The target is a DUF6883 domain-containing protein from Methylobacterium.

Target sequence: MHRLLAVGDYLPDVHCPLVKVTGYLLSPDPRVDGQGKRAFFEAFGFKREHPGALISALEIHGVENPVVRCRKDEWGFYWECSGPLKCPNGREPTVKTVWILRPGQEIPSLVTAVPD

Starting minibinder sequence: MSKRARAREYVRKGSKRLLAALKAGDKEKAERILLKQLKFLARNKDRRAFRELMFTYYAGEPEISDYEPSAKVRRLIERVKRRLRR

In silico complex, binder last:
Amino acid sequence: MHRLLAVGDYLPDVHCPLVKVTGYLLSPDPRVDGQGKRAFFEAFGFKREHPGALISALEIHGVENPVVRCRKDEWGFYWECSGPLKCPNGREPTVKTVWILRPGQEIPSLVTAVPD
Amino acid sequence: MSKRARAREYVRKGSKRLLAALKAGDKEKAERILLKQLKFLARNKDRRAFRELMFTYYAGEPEISDYEPSAKVRRLIERVKRRLRR
């Protein structure tokens, strides 16, 4: 169970849903991906057809990098983590991940991931 | 050697062999190695070692390992995830 973790803490666990990768971060739909997130991740070797690589990389990122911001709103508690992302091409660009813990959930789930 | 250090070392050694099998296109060997690693982690729980193993498998040769491994592997992956969450 995640209690309210502060800046500098590490999340003990996170979950990246498949649909967040296939339907958002690597979405081919420009209405969904107007910021060019897919192009960014593809430049580092991630492919929509093989989402497990990005899922696993983001789940590593969310627990191996410290929280740099936290907040709360009507939907839940959020944590942002910043640091290197492991990529299939062997590079590790700095990425910010955002995680939300909604009421009734035990493990934060991914909101978004962007270059940082 | 602590339990976590032992698990990480076991997975690190197995990951080298797993990646070599994936790059050689030997899916059967890759699956055998992965199953051994997952069975080990079911007993010697370490979240970090598990996450590293998953990244090695999915990122090592995406076209071979893709998101939908065999049903046997999928069930064991989920079992390990549940045990690690307590």
């Amino acid at each position: 169970m995640h209690r309210l973790l502060a800046v500098g803490d590490y999340l003990p666990d996170v979950h990246c849903p498949l649909v967040k990768v296939t339907g958002y971060l690597l979405s081919p739909d420009p209405r969904v991906d107007g910021q060019g997130k897919r192009a960014f991740f593809e430049a580092f070797g991630f492919k929509r057809e093989h989402p497990g690589a990005l899922i696993s990389a983001l789940e590593i990122h969310g627990v191996e990098n410290p929280v740099v911001r936290c907040r709360k709103d009507e939907w839940g508690f959020y944590w942002e983590c910043s640091g290197p992302l492991k990529c299939p091409n062997g590079r590790e660009p700095t990425v910010k991940t955002v995680w939300i813990l909604r009421p009734g959930q035990e493990i934060p789930s991914l909101v978004t991931a962007v270059p940082d | 050697m602590s339990k976590r250090a032992r698990a990480r070392e076991y997975v690190r050694k197995g990951s080298k062999r797993l990646l070599a099998a994936l790059k050689a296109g030997d899916k059967e060997k890759a699956e055998r190695i992965l199953l051994k690693q997952l069975k080990f982690l079911a007993r010697n729980k370490d979240r970090r070692a598990f996450r590293e193993l998953m990244f090695t498998y999915y990122a090592g040769e995406p076209e071979i390992s893709d998101y939908e491994p065999s049903a046997k592997v999928r069930r064991l992956i989920e079992r390990v995830k549940r045990r690690l969450r307590r």

All structures and binding effects described here were predicted by computation rather than measured.

## Trial 1: Two tyrosines

The binder substitutions Y58->L and Y67->L lowered predicted affinity relative to the reference, the best design so far, which here was the starting sequence. In helix 3, Y58 had rested against target G52 and A53, whereas leucine reached only G52. Loop position 67 made no steady contact either way, so reduced coverage by the smaller side chain at 58 was a plausible cause.

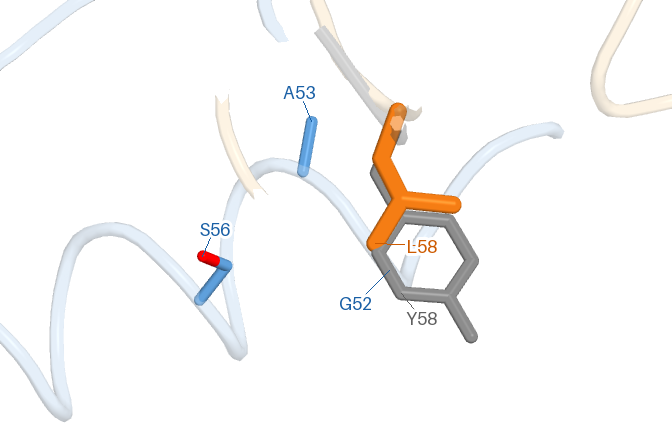
Y58->L near target G52, A53 and S56, with the old side chain gray, the new one orange and target residues blue. In every panel, a dashed line is a polar contact in that particular model; the description keeps to bonds found in a majority of the models.

## Trial 2: Charges on helix 3

With R51->D and E63->H, predicted affinity fell sharply. Binder R51 had formed a salt bridge with target D13 and lain against I60 and V63, while binder E63 only grazed target K47. The variant could not be placed reliably, but an aspartate facing D13 would probably turn attraction into repulsion.

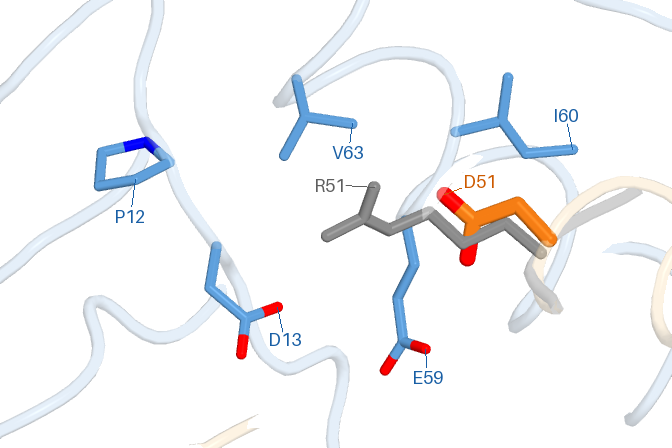
R51->D overlaid on the reference pose, near target D13, I60 and V63.

## Trial 3: Late helix 3 and its loop

Combining A59->K, E63->D, D66->M and Y67->K caused a large fall in predicted affinity. Lysine at 59 still touched target P88, as alanine had, while positions 63 and 66 lost faint contacts with target K47 and H50. These modest differences did not explain the size of the drop.

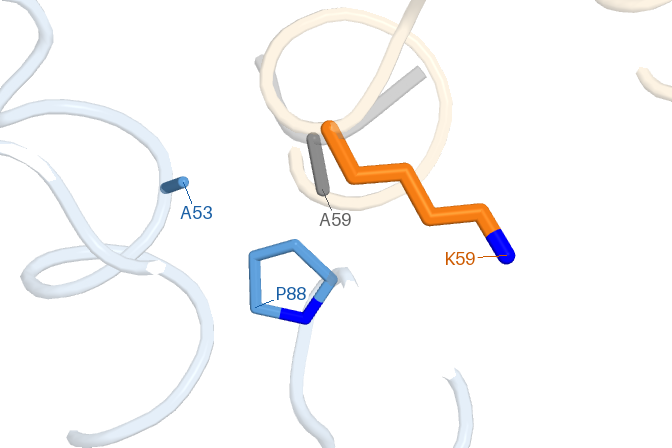
A59->K beside target A53 and P88.

## Trial 4: Two arginines, two acids

R48->M, R51->Y, E63->Q and D66->E sent predicted affinity steeply down. The binder's R48 and R51 had paired with target E64 and D13, respectively, and neither replacement carried a positive charge. No dependable pose emerged, but losing both salt bridges seemed a likelier cause than altering the two peripheral acids.

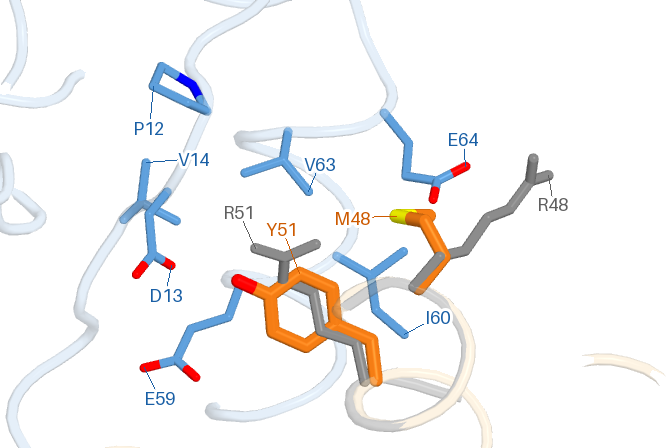
R51->Y and R48->M on the reference pose, near target D13, I60 and E64.

## Trial 5: Aromatics at 48 and 62

After R48->Y and P62->F, predicted affinity fell far below the reference. Tyrosine touched target E64 but could not keep the salt bridge. Phenylalanine lay against target K47, giving up proline's packing and backbone hydrogen bond with H50. Binder R51 also rearranged, leaving target V63 for E59 and the V14 backbone, apparently without making up the loss.

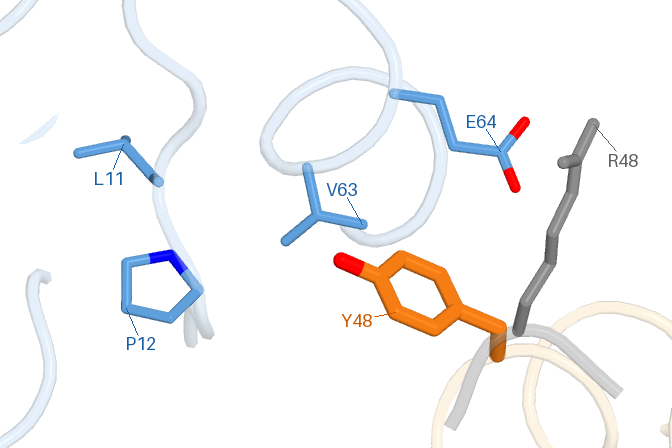
R48->Y near target V63 and E64.

## Trial 6: Along helix 3

The set R47->V, E52->Q, P62->F and E63->D reduced predicted affinity. Binder E52 had formed a salt bridge with target K86 while sitting near the like-charged E64. Glutamine hydrogen-bonded to E64 but lost the bridge. F62 again exchanged target H50 for K47, and light contacts at binder positions 47 and 63 vanished, leaving several possible causes.

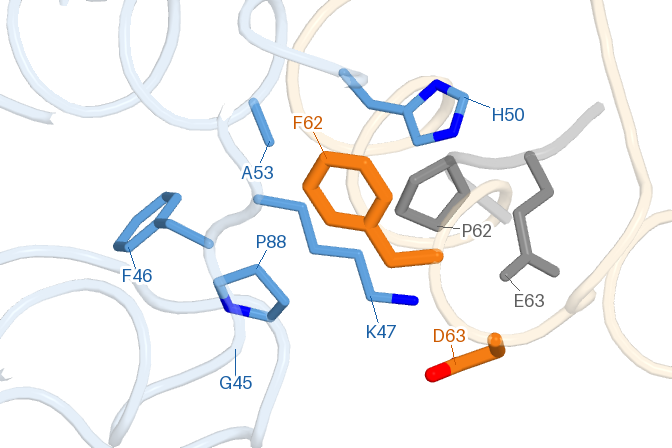
P62->F and E63->D near target F46, K47 and H50.

## Trial 7: Around the phenylalanine

R51->V, F55->Y, A59->V and D66->N brought a steep fall in predicted affinity, and the binding geometry became uncertain. Binder F55 had nestled among target A57, I60, K86 and C87, where an added hydroxyl might be hard to accommodate. However, removing R51's charge could also have accounted for the result.

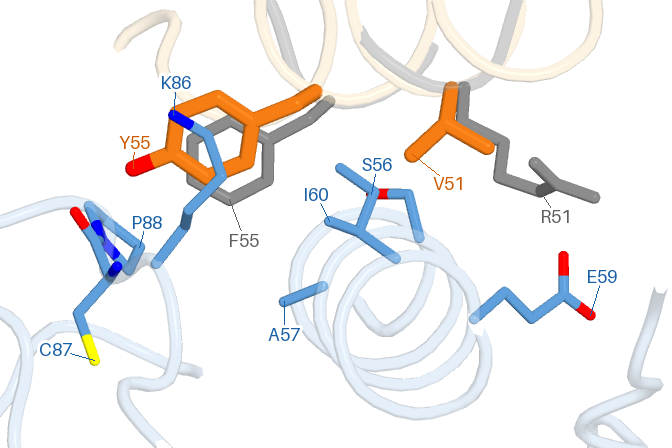
F55->Y and R51->V on the reference pose, near target A57, I60, K86 and C87.

## Trial 8: Neutral residues at 48 and 52

Pairing R48->N with E52->I made predicted affinity fall. Asparagine hydrogen-bonded to target E64, and isoleucine leaned on target I60. Both were chemically reasonable contacts, but they replaced salt bridges to E64 and K86, suggesting that this patch preferred charged partners.

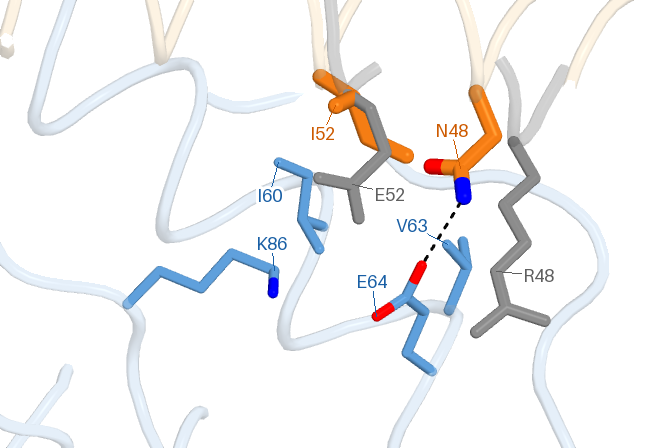
E52->I and R48->N near target I60, E64 and K86.

## Trial 9: More polar side chains

With M54->E, F55->Y, Y58->D and E63->T, predicted affinity dropped heavily, and no reliable pose was found. Binder F55 and Y58 had covered a largely nonpolar surface including target G52, A53 and A57, while M54 brushed target S56. Burying polar groups there would mean shedding bound water, a possible reason for the loss.

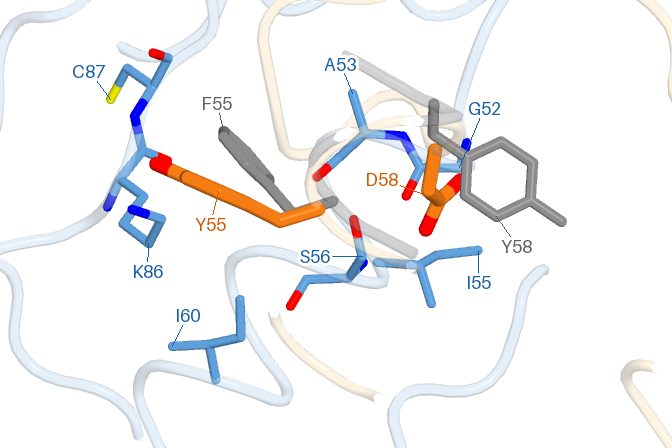
F55->Y and Y58->D on the reference pose, near target G52, A53, I60 and C87.

## Trial 10: A charge reversal and two prolines

E52->K, D66->P, Y67->N and K81->P together lowered predicted affinity. Position 52 switched its salt bridge from target K86 to E64, and a faint contact with target H50 passed from binder position 66 to 67. The new pairing may have been less useful, or proline may have disturbed helix 4 away from the interface.

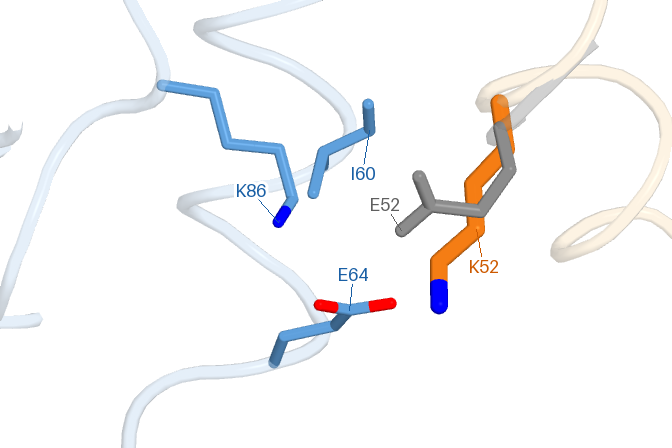
E52->K near target I60, E64 and K86.

## Trial 11: Hydrophobic residues at 47 and 51

Introducing R47->W, R51->I, E63->G and Y67->F cut predicted affinity sharply. Both binder arginines had been near target D13, with R51 forming the salt bridge. The variant's placement was unresolved, but tryptophan and isoleucine offered no charge to complement that aspartate.

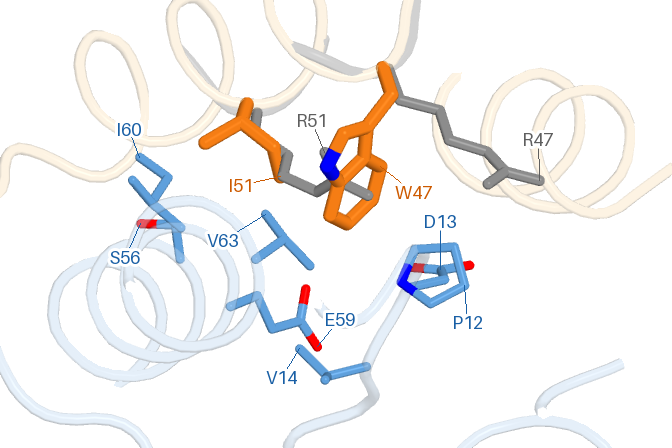
R51->I and R47->W on the reference pose, near target P12, D13 and I60.

## Trial 12: Glutamine at 51

R51->Q, E63->L, D66->R and R85->K produced a large fall in predicted affinity, with no trustworthy pose. Glutamine can donate hydrogen bonds but lacks the reach and charge that arginine had brought to target D13. Binder R85 had also touched target I107, so position 51 could not take all the blame.

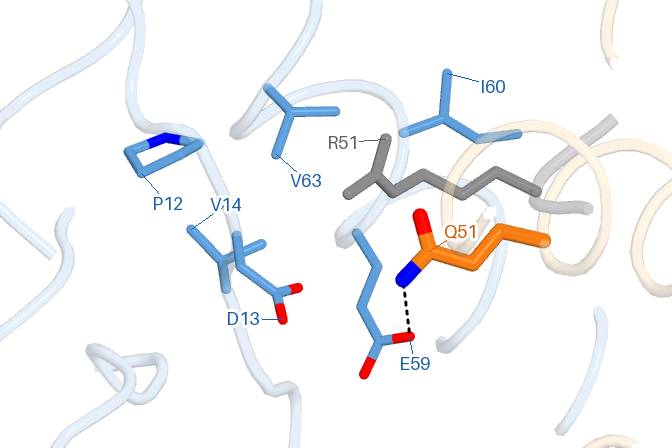
R51->Q near target D13, E59 and I60.

## Trial 13: Positions outside the contact patch

With K45->P, E61->K, Y67->F and I77->W, predicted affinity rose, and this variant became the reference. None of the old residues had steadily contacted the target. Among the new ones, only K61 in helix 3 did, resting against target H50.

The pose also shifted. Binder R51 left target V63 and gained a salt bridge to E59 and a hydrogen bond to the V14 backbone. Binder E52 moved clear of target E64, while F55 lost contact with target I60. The richer network around R51 may have helped, though no single substitution could be credited.

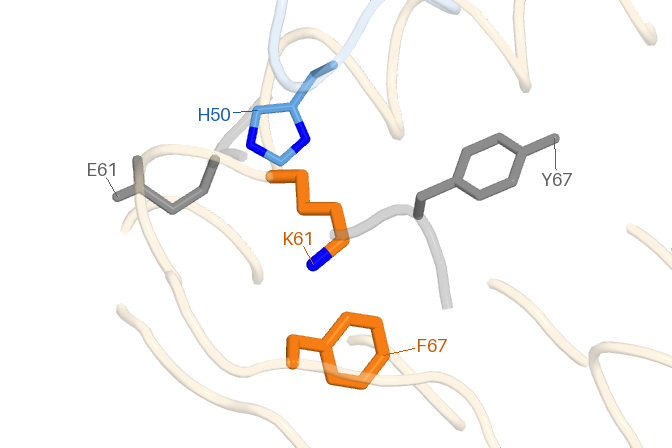
Y67->F and E61->K with target H50, the old binder overlaid on the new pose.

## Trial 14: Three arginines and an alanine

Applied to the new reference, R47->E, R48->I, R51->F and A59->E made predicted affinity plunge. The three arginines had supplied salt bridges to target D13, E59 and E64, and A59 had touched target P88. The variant could not be positioned with confidence, but its added acids and missing positive charges probably suited this acidic surface poorly.

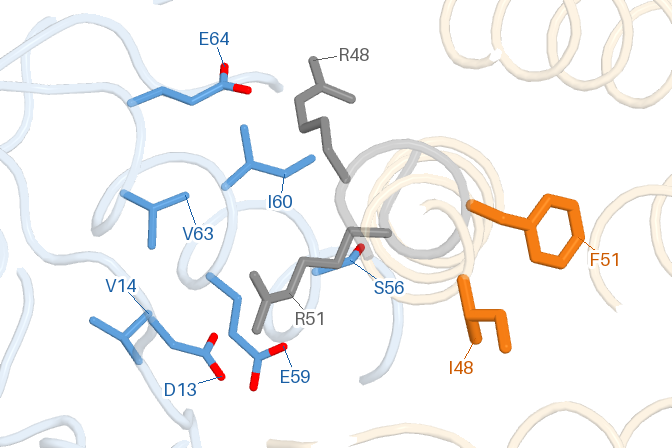
R51->F and R48->I on the reference pose, near target D13, E59 and E64.

## Trial 15: Helices 2 and 4

Q37->M and V73->A raised predicted affinity, and both were carried forward. Neither position had a steady target contact before or after, and binder F55 lost a backbone hydrogen bond with target S56. The contacts did not explain the gain, although altered packing within the binder was a possibility.

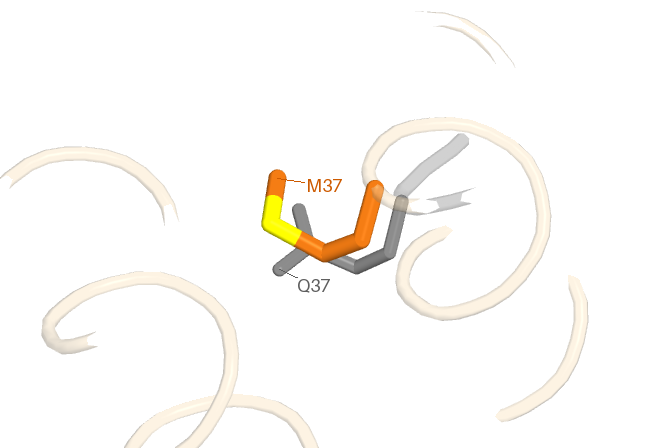
Q37->M, with no target residue close enough to be drawn.

## Trial 16: Two alanines

After K29->A in helix 2 and T56->A in helix 3, predicted affinity rose, making this the reference. Neither site steadily touched the target in either form. Elsewhere, binder K23 gained a hydrogen bond to the target P88 backbone and P62 met target K47, although E52 again approached target E64. Alanine favors helices and may have helped indirectly.

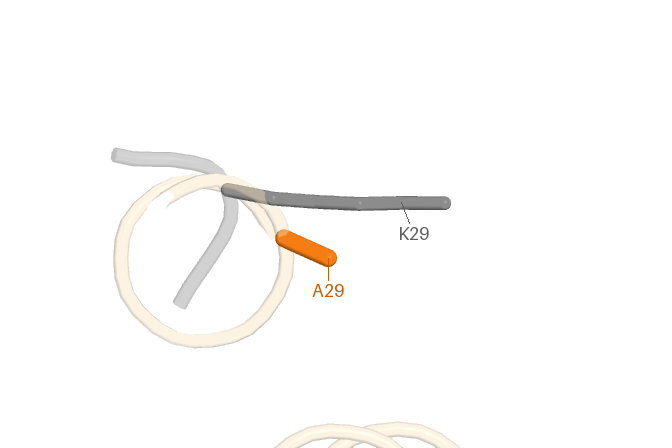
K29->A, with no target residue within drawing range.

## Trial 17: Helix 3 and the tail

E52->D, Y58->R, P62->R and R86->M drove predicted affinity far down and left the pose uncertain. Shortening binder E52 may have strained its bridge to target K86, while methionine could not keep binder R86's bridge to target D13. Flexible, charged arginines also replaced the rings resting on target G52, A53, K47 and H50. Any of these changes could have contributed.

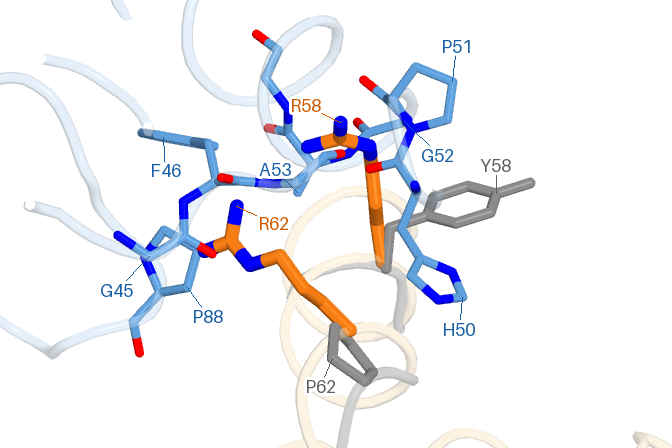
P62->R and Y58->R on the reference pose, near target K47, H50, G52 and A53.

## What the target wants from a binder

The best design came from trial 16, with predicted affinity far above the start. It carried K29->A, Q37->M, K45->P, T56->A, E61->K, Y67->F, V73->A and I77->W.

Final sequence: MSKRARAREYVRKGSKRLLAALKAGDKEAAERILLKMLKFLARNPDRRAFRELMFAYYAGKPEISDFEPSAKARRLWERVKRRLRR

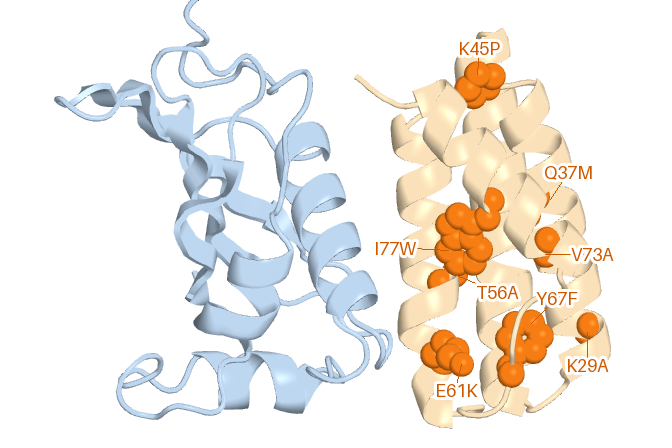
The final complex, with the target pale blue, the binder pale orange and side chains that differ from the start as orange spheres.

The predictions favored an interface built on helix 3, with positive charges facing the target's acids. Arginine at 51 was central, reaching target D13, E59, I60 and the V14 backbone. In the final design, binder R47 and R86 also paired with D13, R12 paired with target E64, and R48 lay against target V63. Glutamate at 52 complemented target K86.

Further along the helix, the favored contacts were mostly nonpolar. Binder F55 sat among target F46, A53, A57, K86, C87 and P88. Tyrosine at 58 covered target G52 and A53, a small alanine at 59 met P88, and lysine at 61 and proline at 62 rested against H50.

The predictions argued against replacing R51, removing the neighboring salt bridges, making the aromatic patch more polar or putting a bulky residue at 62, though these substitutions were always tested alongside others. They favored keeping the central contact residues and adjusting the positions around and behind them.